Interviewer: A phenylalanine sits between a proline and two glycines in a surface loop of our target, a probable molybdenum cofactor guanylyltransferase from Epsilonproteobacteria bacterium 4484_20.

The target sequence is: MKHRMPAIIFAGGKSSRMGQDKALLPFGGFGTLAQYQYERLQKYFDEVYISTKEEKFDFKAPLIHDRYTVHSPLAGIVSVFETLKHDNVFILSVDAPFVDNSVITKLMEEDEAQYDTVIARTEDGLQPLCGIYKRSILTLAREQLQQNSHRLGYLLQQAKSHEVFFEDEMLFSNLNHLHEYEAACGQLT

The starting 64-residue minibinder is: SYKIISQEEMEELAQKAAKAMKGHTPRQQGYILLGFALEFKDEGMSPEDIKKVLNRAIEIVKAQ

Predicted starting complex, target first:
């Protein structure tokens, strides 16, 4: 049975400095990492959306257009709640392909009505783009955005945040360390 | 328990992965291989079988 809470893949836009977009790189049997993330999350969620500033994908998916010029995940969160009517959403970075259903299930099990957010944490730190965000955060998020303050950690400190601990750091690894994974894949024994 | 796969199925998966790798840079091929590893893990393949398929795919690409 799939979760009724929508999942939102944060694909961002291109880097303001680099022009590279990891969301569009080939991944497994898919033409893009974004499509991989979209299709796999559809196994666990009734609704999956992709948050992006640009319509850049060669596959069909529901998009949420980030309405702000600033390049920040805070603006993305505000745009999600300004676009959707849902009270609760699950957010996942496109760059986190190792987050599996065990992580998602535990976050859902730990959710309670009094929390504004339910966010993954490891020994290395908080994982703000892996967790449940609720509409009750919107006022705080808008105020922070107006102050040109973009750190999600600060938002989460001001909110009623529940942090769920995971011991395995590798679940939250991103593709910035692909060199290590290329070596591991080529030398799998 | 892990999914049981025949040698014929493993060769078919290796050919599929090799086909997806064709025409890409070594860096992009790494992303493709990683994505297949994650797809196979999600489908229930053992780590041992995943390694065999991916190594076979690399062999196919190198032979071209």
């Amino acid at each position: 049975m799939k979760h009724r809470m929508p999942a939102i893949i944060f694909a961002g836009g291109k880097s303001s400095r680099m022009g590279q977009d990891k969301a569009l790189l080939p991944f497994g049997g898919f033409g893009t990492l974004a499509q991989y993330q979209y299709e796999r999350l559809q196994k666990y969620f009734d609704e999956v959306y992709i948050s992006t500033k640009e319509e850049k994908f060669d596959f069909k998916a529901p998009l949420i257009h980030d309405r702000y010029t600033v390049h920040s995940p805070l603006a993305g969160i505000v745009s999600v709640f300004e676009t959707l009517k849902h009270d609760n959403v699950f957010i996942l970075s496109v760059d986190a392909p190792f987050v599996d259903n065990s992580v998602i299930t535990k976050l859902m099990e730990e959710d309670e009505a009094q929390y504004d957010t339910v966010i993954a944490r490891t020994e290395d730190g908080l994982q703000p783009l892996c967790g449940i965000y609720k509409r009750s955060i919107l006022t705080l998020a808008r105020e922070q955005l107006q102050q040109n303050s973009h750190r999600l950690g600060y938002l989460l400190q001001q909110a009623k945040s529940h942090e769920v601990f995971f011991e395995d750091e590798m679940l939250f690894s991103n593709l910035n360390h692909l060199h290590e994974y290329e070596a591991a894949c080529g030398q799998l024994t | 328990s892990y999914k049981i796969i025949s040698q014929e199925e493993m060769e078919e998966l290796a050919q599929k992965a090799a086909k997806a790798m064709k025409g890409h840079t070594p860096r992009q091929q790494g992303y493709i291989l990683l994505g297949f590893a994650l797809e196979f893990k999600d489908e229930g393949m053992s780590p041992e079988d995943i390694k065999k398929v991916l190594n076979r795919a690399i062999e196919i690409v190198k032979a071209q």

How do they meet?

Designer: That residue is the target's Phe27, and the binder lays its second helix across the loop and neighboring side chains. Every structure here is predicted, and every verdict on binding is computed from those structures rather than measured.

Interviewer: The first candidate is Ile32→His in the binder. What does the isoleucine touch?

Designer: It rests against the target's Pro26 and shares a backbone hydrogen bond with Gly28. With histidine, predicted affinity rises, and this becomes the incumbent. The pose shifts, and His32 contacts the target's Pro26, Phe27 and Gly29, hydrogen-bonding to the backbone of both loop glycines. Glycines leave their backbone accessible, which probably suits a polar ring.

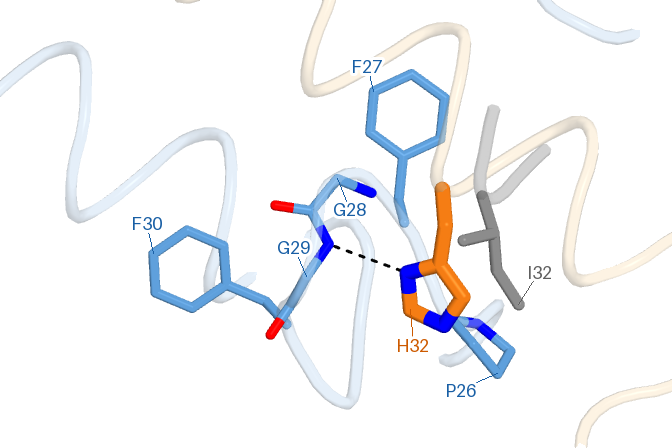
Ile32→His beside target residues Pro26 to Phe30, with the old side chain gray, the new one orange and the target blue. Each close-up shows one of several predicted models, with close polar atoms joined by dashes; the text goes by what most predictions agree on, which may be fewer bonds.

Interviewer: What about Glu12→Lys/Gln28→Glu/Glu39→Gln?

Designer: The binder's Glu12 has no lasting contact, Gln28 grazes the target's Pro26, and Glu39 brushes its Tyr36 and Lys43. The combination ranks better and is carried forward. Glu28 settles against Pro26, while Gln39 lies on Tyr36 and hydrogen-bonds to the target's Gly28 backbone. An amide can donate a hydrogen bond where a carboxylate cannot, which may help, though no substitution is isolated.

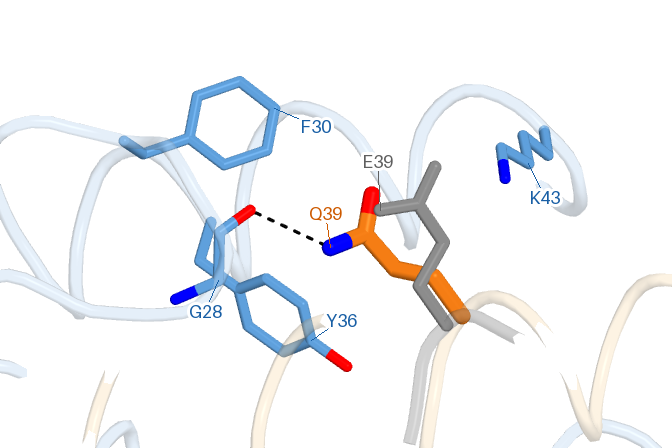
Glu39→Gln with the target's Gly28, Phe30, Tyr36 and Lys43.

Interviewer: And Arg27→Asn/Gly30→Val/His32→Leu?

Designer: The binder's Arg27 just reaches the target's Glu182, Gly30 has no regular partner, and His32 holds the loop. The candidate ranks far worse, with no reliable placement on the target. Leucine lacks histidine's side-chain hydrogen bonding, and valine adds bulk, so either could contribute.

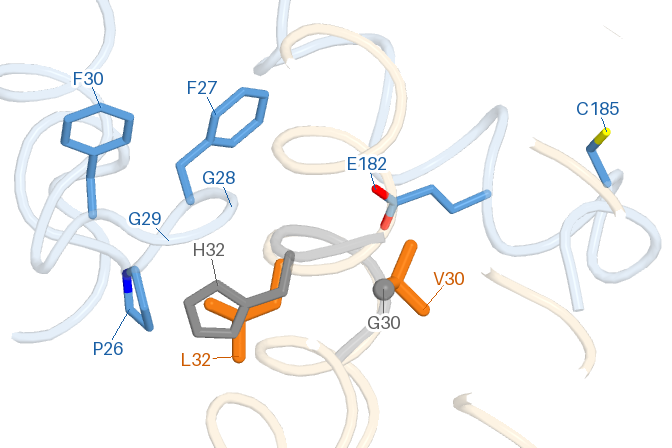
His32→Leu and Gly30→Val near the target's Pro26 to Phe30, Glu182 and Cys185.

Interviewer: How does Arg27→Ile/Gln39→Tyr/Lys51→Glu fare?

Designer: Gln39 bonds to the target's Gly28 and leans on Tyr36, while the binder's Arg27 and Lys51 skim the target's Glu182 and Leu188, respectively. Predicted affinity falls sharply. Tyr39 only brushes Tyr36 and Lys43, and the other two lose touch. The missing backbone bond is a plausible cause, and a new salt bridge from binder Glu43 to target Lys43 does not compensate.

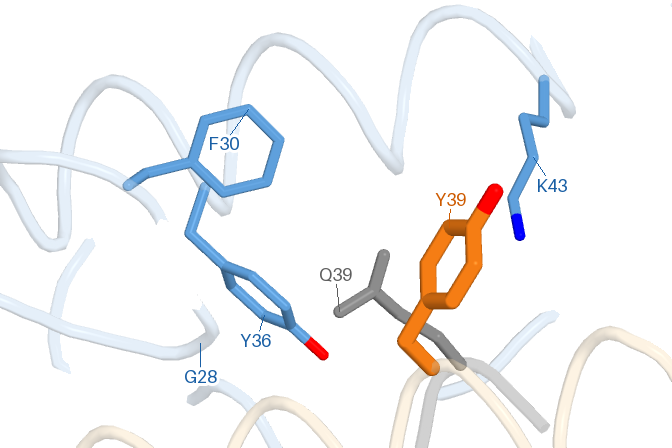
Gln39→Tyr with the target's Gly28, Phe30, Tyr36 and Lys43.

Interviewer: Take Leu38→Ala on its own.

Designer: The binder's Leu38 nestles against the target's Phe27, Pro97 and Phe98. The substitution is computed to be unfavorable. Alanine reaches only Phe98, the pose moves, and binder Tyr31 loses its backbone bond to target Gly28. A methyl group seems too small for this hydrophobic patch.

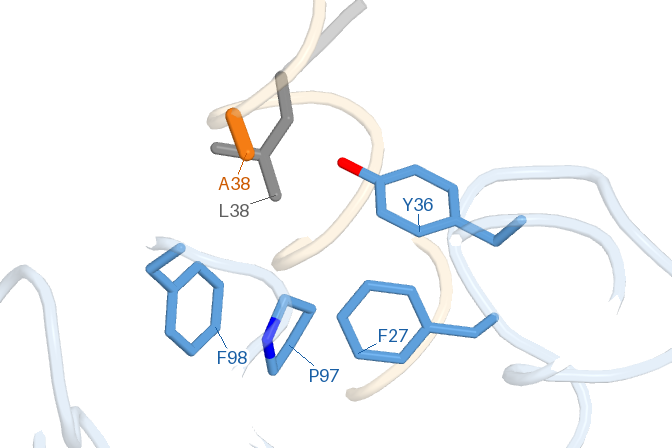
Leu38→Ala with the target's Phe27, Tyr36, Pro97 and Phe98.

Interviewer: What happens with Ile58→Thr?

Designer: Ile58 sits in the binder's third helix, away from the target. Predicted affinity is essentially unchanged, so the incumbent stays. Threonine makes no contact either, and although binder Tyr31 lets go of target Leu178, that appears to cost little.

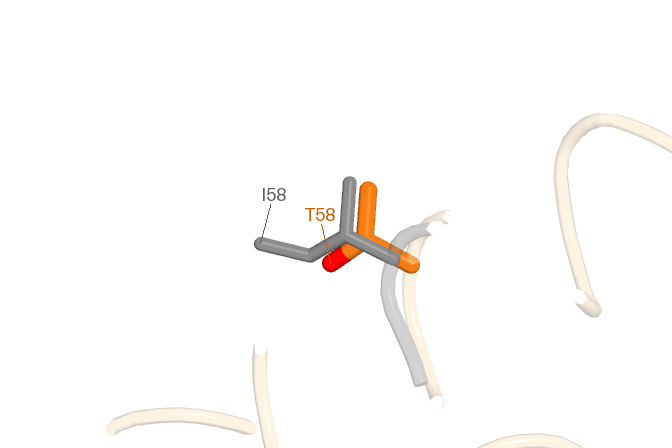
Ile58→Thr, with no target residue near enough to draw.

Interviewer: Next is Leu33→Ala/Gly35→Val/Glu43→Ile.

Designer: The binder's Leu33 grazes the target's Leu188, Gly35 lies lightly against its Phe27, Gly28 and Tyr36, and Glu43 has no stable partner. This set is computed to be strongly unfavorable, and no trustworthy complex emerges. Valine may not fit where the helix passes so close to the loop, but the other substitutions could share the blame.

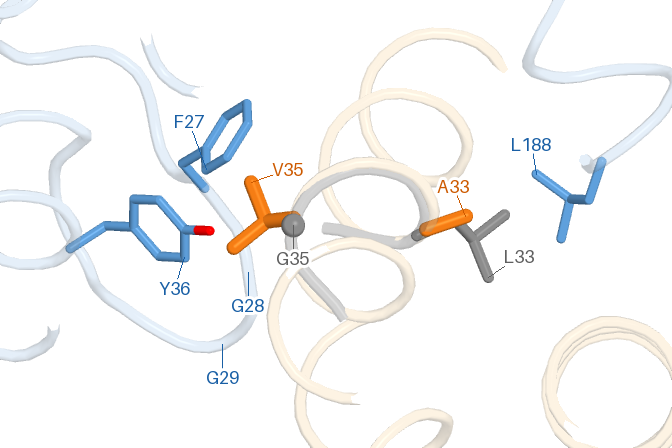
Gly35→Val and Leu33→Ala, overlaid on the incumbent's pose, with the target's Phe27, Gly28, Gly29, Tyr36 and Leu188.

Interviewer: What do the predictions say of Gly30→Ser/Tyr31→Phe/Leu34→Asp?

Designer: The binder's Gly30 is free, Tyr31 covers the target's Leu25, Phe27 and Leu178, and Leu34 meets its Phe27, Phe98 and Tyr181. Predicted affinity decreases steeply. In a shifted pose, Ser30 bonds to the target's Glu182 backbone and Phe31 keeps much of tyrosine's packing. Asp34, however, loses Phe98 and Tyr181 and approaches the target's Glu180. Putting a charge on a hydrophobic surface, near a like charge, is the likeliest problem.

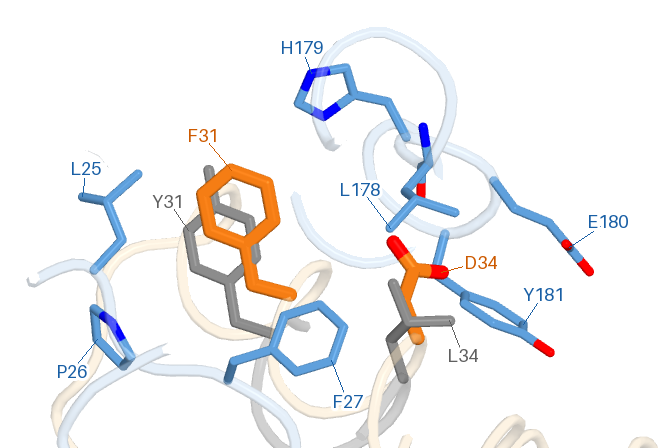
Tyr31→Phe and Leu34→Asp with the target's Leu25 to Phe27 and Leu178 to Tyr181.

Interviewer: And Glu28→Asp/Tyr31→Ile/Phe36→Leu?

Designer: All three line the target's loop: Glu28 at Pro26, Tyr31 at Leu25 and Phe27, and Phe36 over Gly28 and Gly29. The candidate is expected to reduce affinity greatly, and its position on the target is uncertain. Every side chain gets smaller and both rings disappear, perhaps leaving too little to hold the loop.

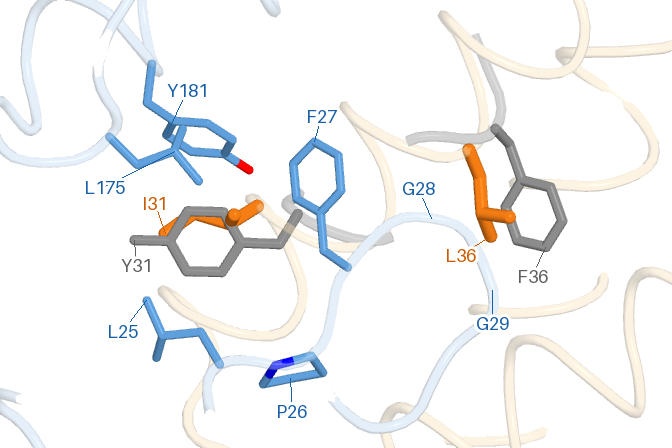
Tyr31→Ile and Phe36→Leu with the target's Leu25 to Gly29, Leu175 and Tyr181.

Interviewer: How about Met10→Lys/Ala37→Gly/Ile58→Thr?

Designer: None of these binder residues has a persistent target contact. Together the substitutions are expected to enhance affinity, and the candidate takes over as incumbent. Gly37 grazes the target's Leu188, binder Leu34 gains target Ala184, and Tyr31 loses Leu178. A slightly closer fit is possible, but the contacts do not really explain the gain, and Ile58→Thr alone is neutral.

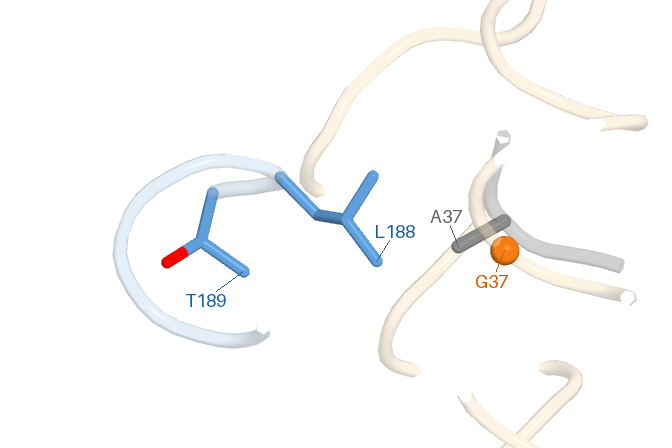
Ala37→Gly beside the target's Leu188 and Thr189.

Interviewer: What does Tyr31→Arg do?

Designer: The binder's Tyr31 now lies on the target's Leu25, Phe27 and Leu175, with a backbone bond to Gly28. With arginine, predicted affinity decreases. That bond and the Leu25 and Phe27 contacts survive, but Leu175 is lost. A flexible, charged side chain probably covers these leucines less well than a ring.

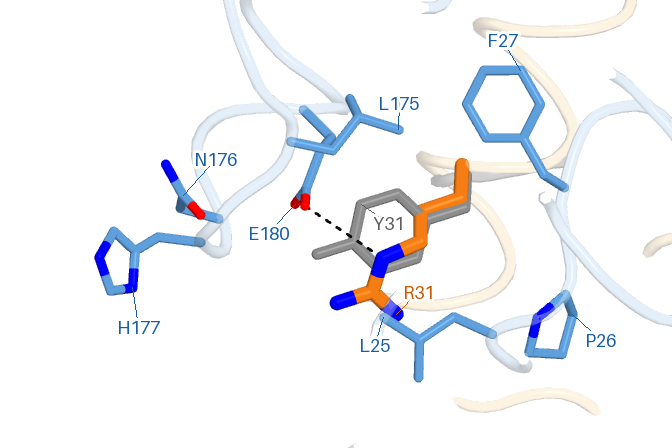
Tyr31→Arg with the target's Leu25 to Phe27, Leu175 to His177 and Glu180.

Interviewer: Consider Tyr31→Phe/Phe36→Lys/Leu38→Phe.

Designer: Tyr31 has those same partners, Phe36 covers the target's loop glycines, and Leu38 touches its Phe27, Pro97, Phe98 and Leu188. This ranks much worse, without a dependable binding mode. Lysine removes a flat surface, and phenylalanine may crowd position 38. Tyr31→Phe never appears alone, so the value of the hydroxyl remains open.

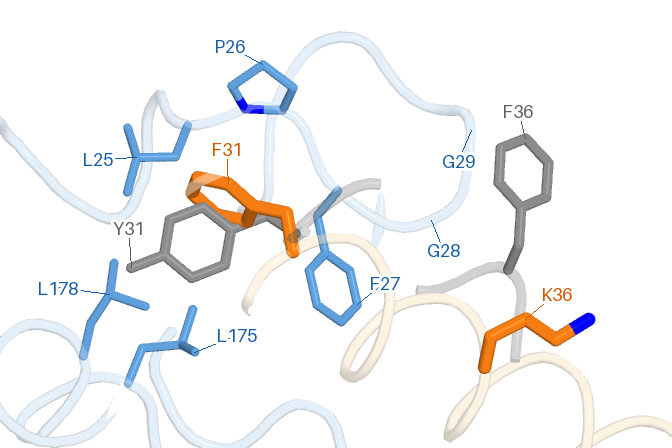
Tyr31→Phe and Phe36→Lys with the target's Leu25 to Gly29, Leu175 and Leu178.

Interviewer: What about Gln15→Glu/Gly37→Ala/Glu43→Asn?

Designer: The binder's Gln15 is off the interface, Gly37 skims the target's Leu188, and Glu43 brushes its Lys43. The candidate ranks about level and is not kept. Ala37 presses on Leu188, Asn43 still brushes Lys43, and binder Lys51 gains target Thr189. Restoring alanine has no evident cost in this company, so glycine seems unnecessary at position 37.

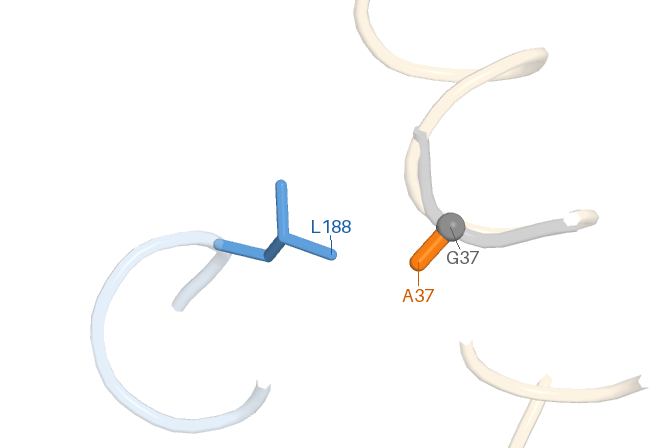
Gly37→Ala beside the target's Leu188.

Interviewer: And Leu38→Glu?

Designer: Leucine there spans the target's Phe27, Pro97, Phe98 and Leu188. Predicted affinity falls. Like alanine, glutamate retains only Phe98, which suggests that the patch needs nonpolar bulk and that length alone will not do.

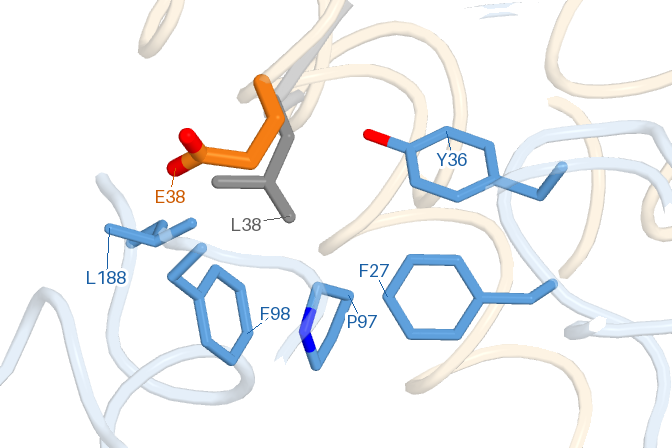
Leu38→Glu with the target's Phe27, Tyr36, Pro97, Phe98 and Leu188.

Interviewer: How does Glu28→Ser/Tyr31→Asp/Asp42→Glu compare?

Designer: Glu28 rests on the target's Pro26, Tyr31 on its Leu25, Phe27 and Leu175, and Asp42 forms a salt bridge with its Lys43 and a hydrogen bond with Tyr44. The combination is computed to be unfavorable. Ser28 keeps Pro26, but Asp31 loses both leucines, and Glu42 keeps the hydrogen bond without the salt bridge. Either loss could be responsible.

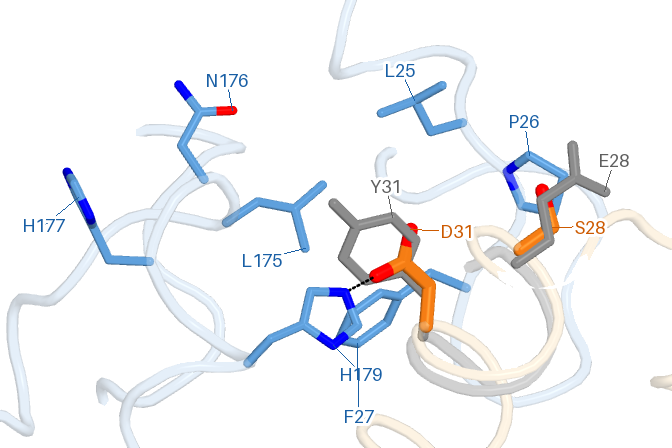
Tyr31→Asp and Glu28→Ser with the target's Leu25 to Phe27, Leu175 to His177 and His179.

Interviewer: Which design comes out best overall?

Designer: The incumbent carrying Met10→Lys/Glu12→Lys/Gln28→Glu/Ile32→His/Ala37→Gly/Glu39→Gln/Ile58→Thr. It ranks far better than the start, and its interface is predicted with confidence.

Its sequence is: SYKIISQEEKEKLAQKAAKAMKGHTPREQGYHLLGFGLQFKDEGMSPEDIKKVLNRATEIVKAQ

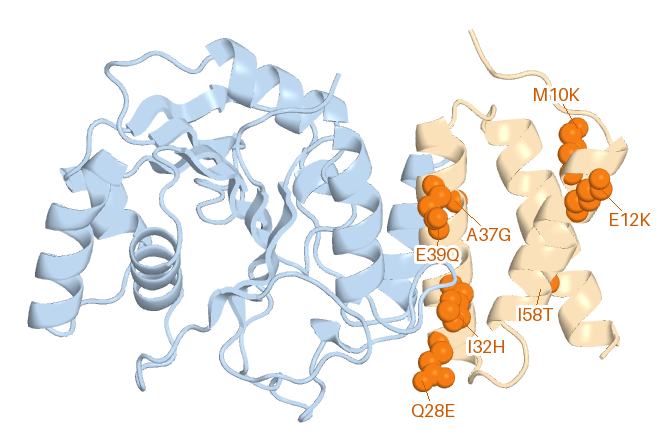
The final complex, with the target pale blue, the binder pale orange and side chains that differ from the start as orange spheres.

Interviewer: So what does this target want from a binder?

Designer: The predictions favor a helix that surrounds the target's Phe27 with nonpolar side chains and hydrogen-bonds to the neighboring glycine backbone. On the binder, that means tyrosine at 31 over the target's Leu25 and Leu175, leucine at 34 toward Phe98 and Tyr181, and leucine at 38 against Pro97 and Phe98. Histidine at 32 supplies a polar ring for the loop. Single substitutions support the choices at 31, 32 and 38.

With less certainty, the predictions also favor phenylalanine at 36 over the glycines, glutamine at 39 bonding to the target's Gly28, and aspartate at 42 pairing with its Lys43 and Tyr44. They argue against charge at 31 or 38 and against shrinking 38. Charge at 34 and branched side chains in place of the binder's Gly30 or Gly35 also look best avoided, though that evidence comes only from combined substitutions.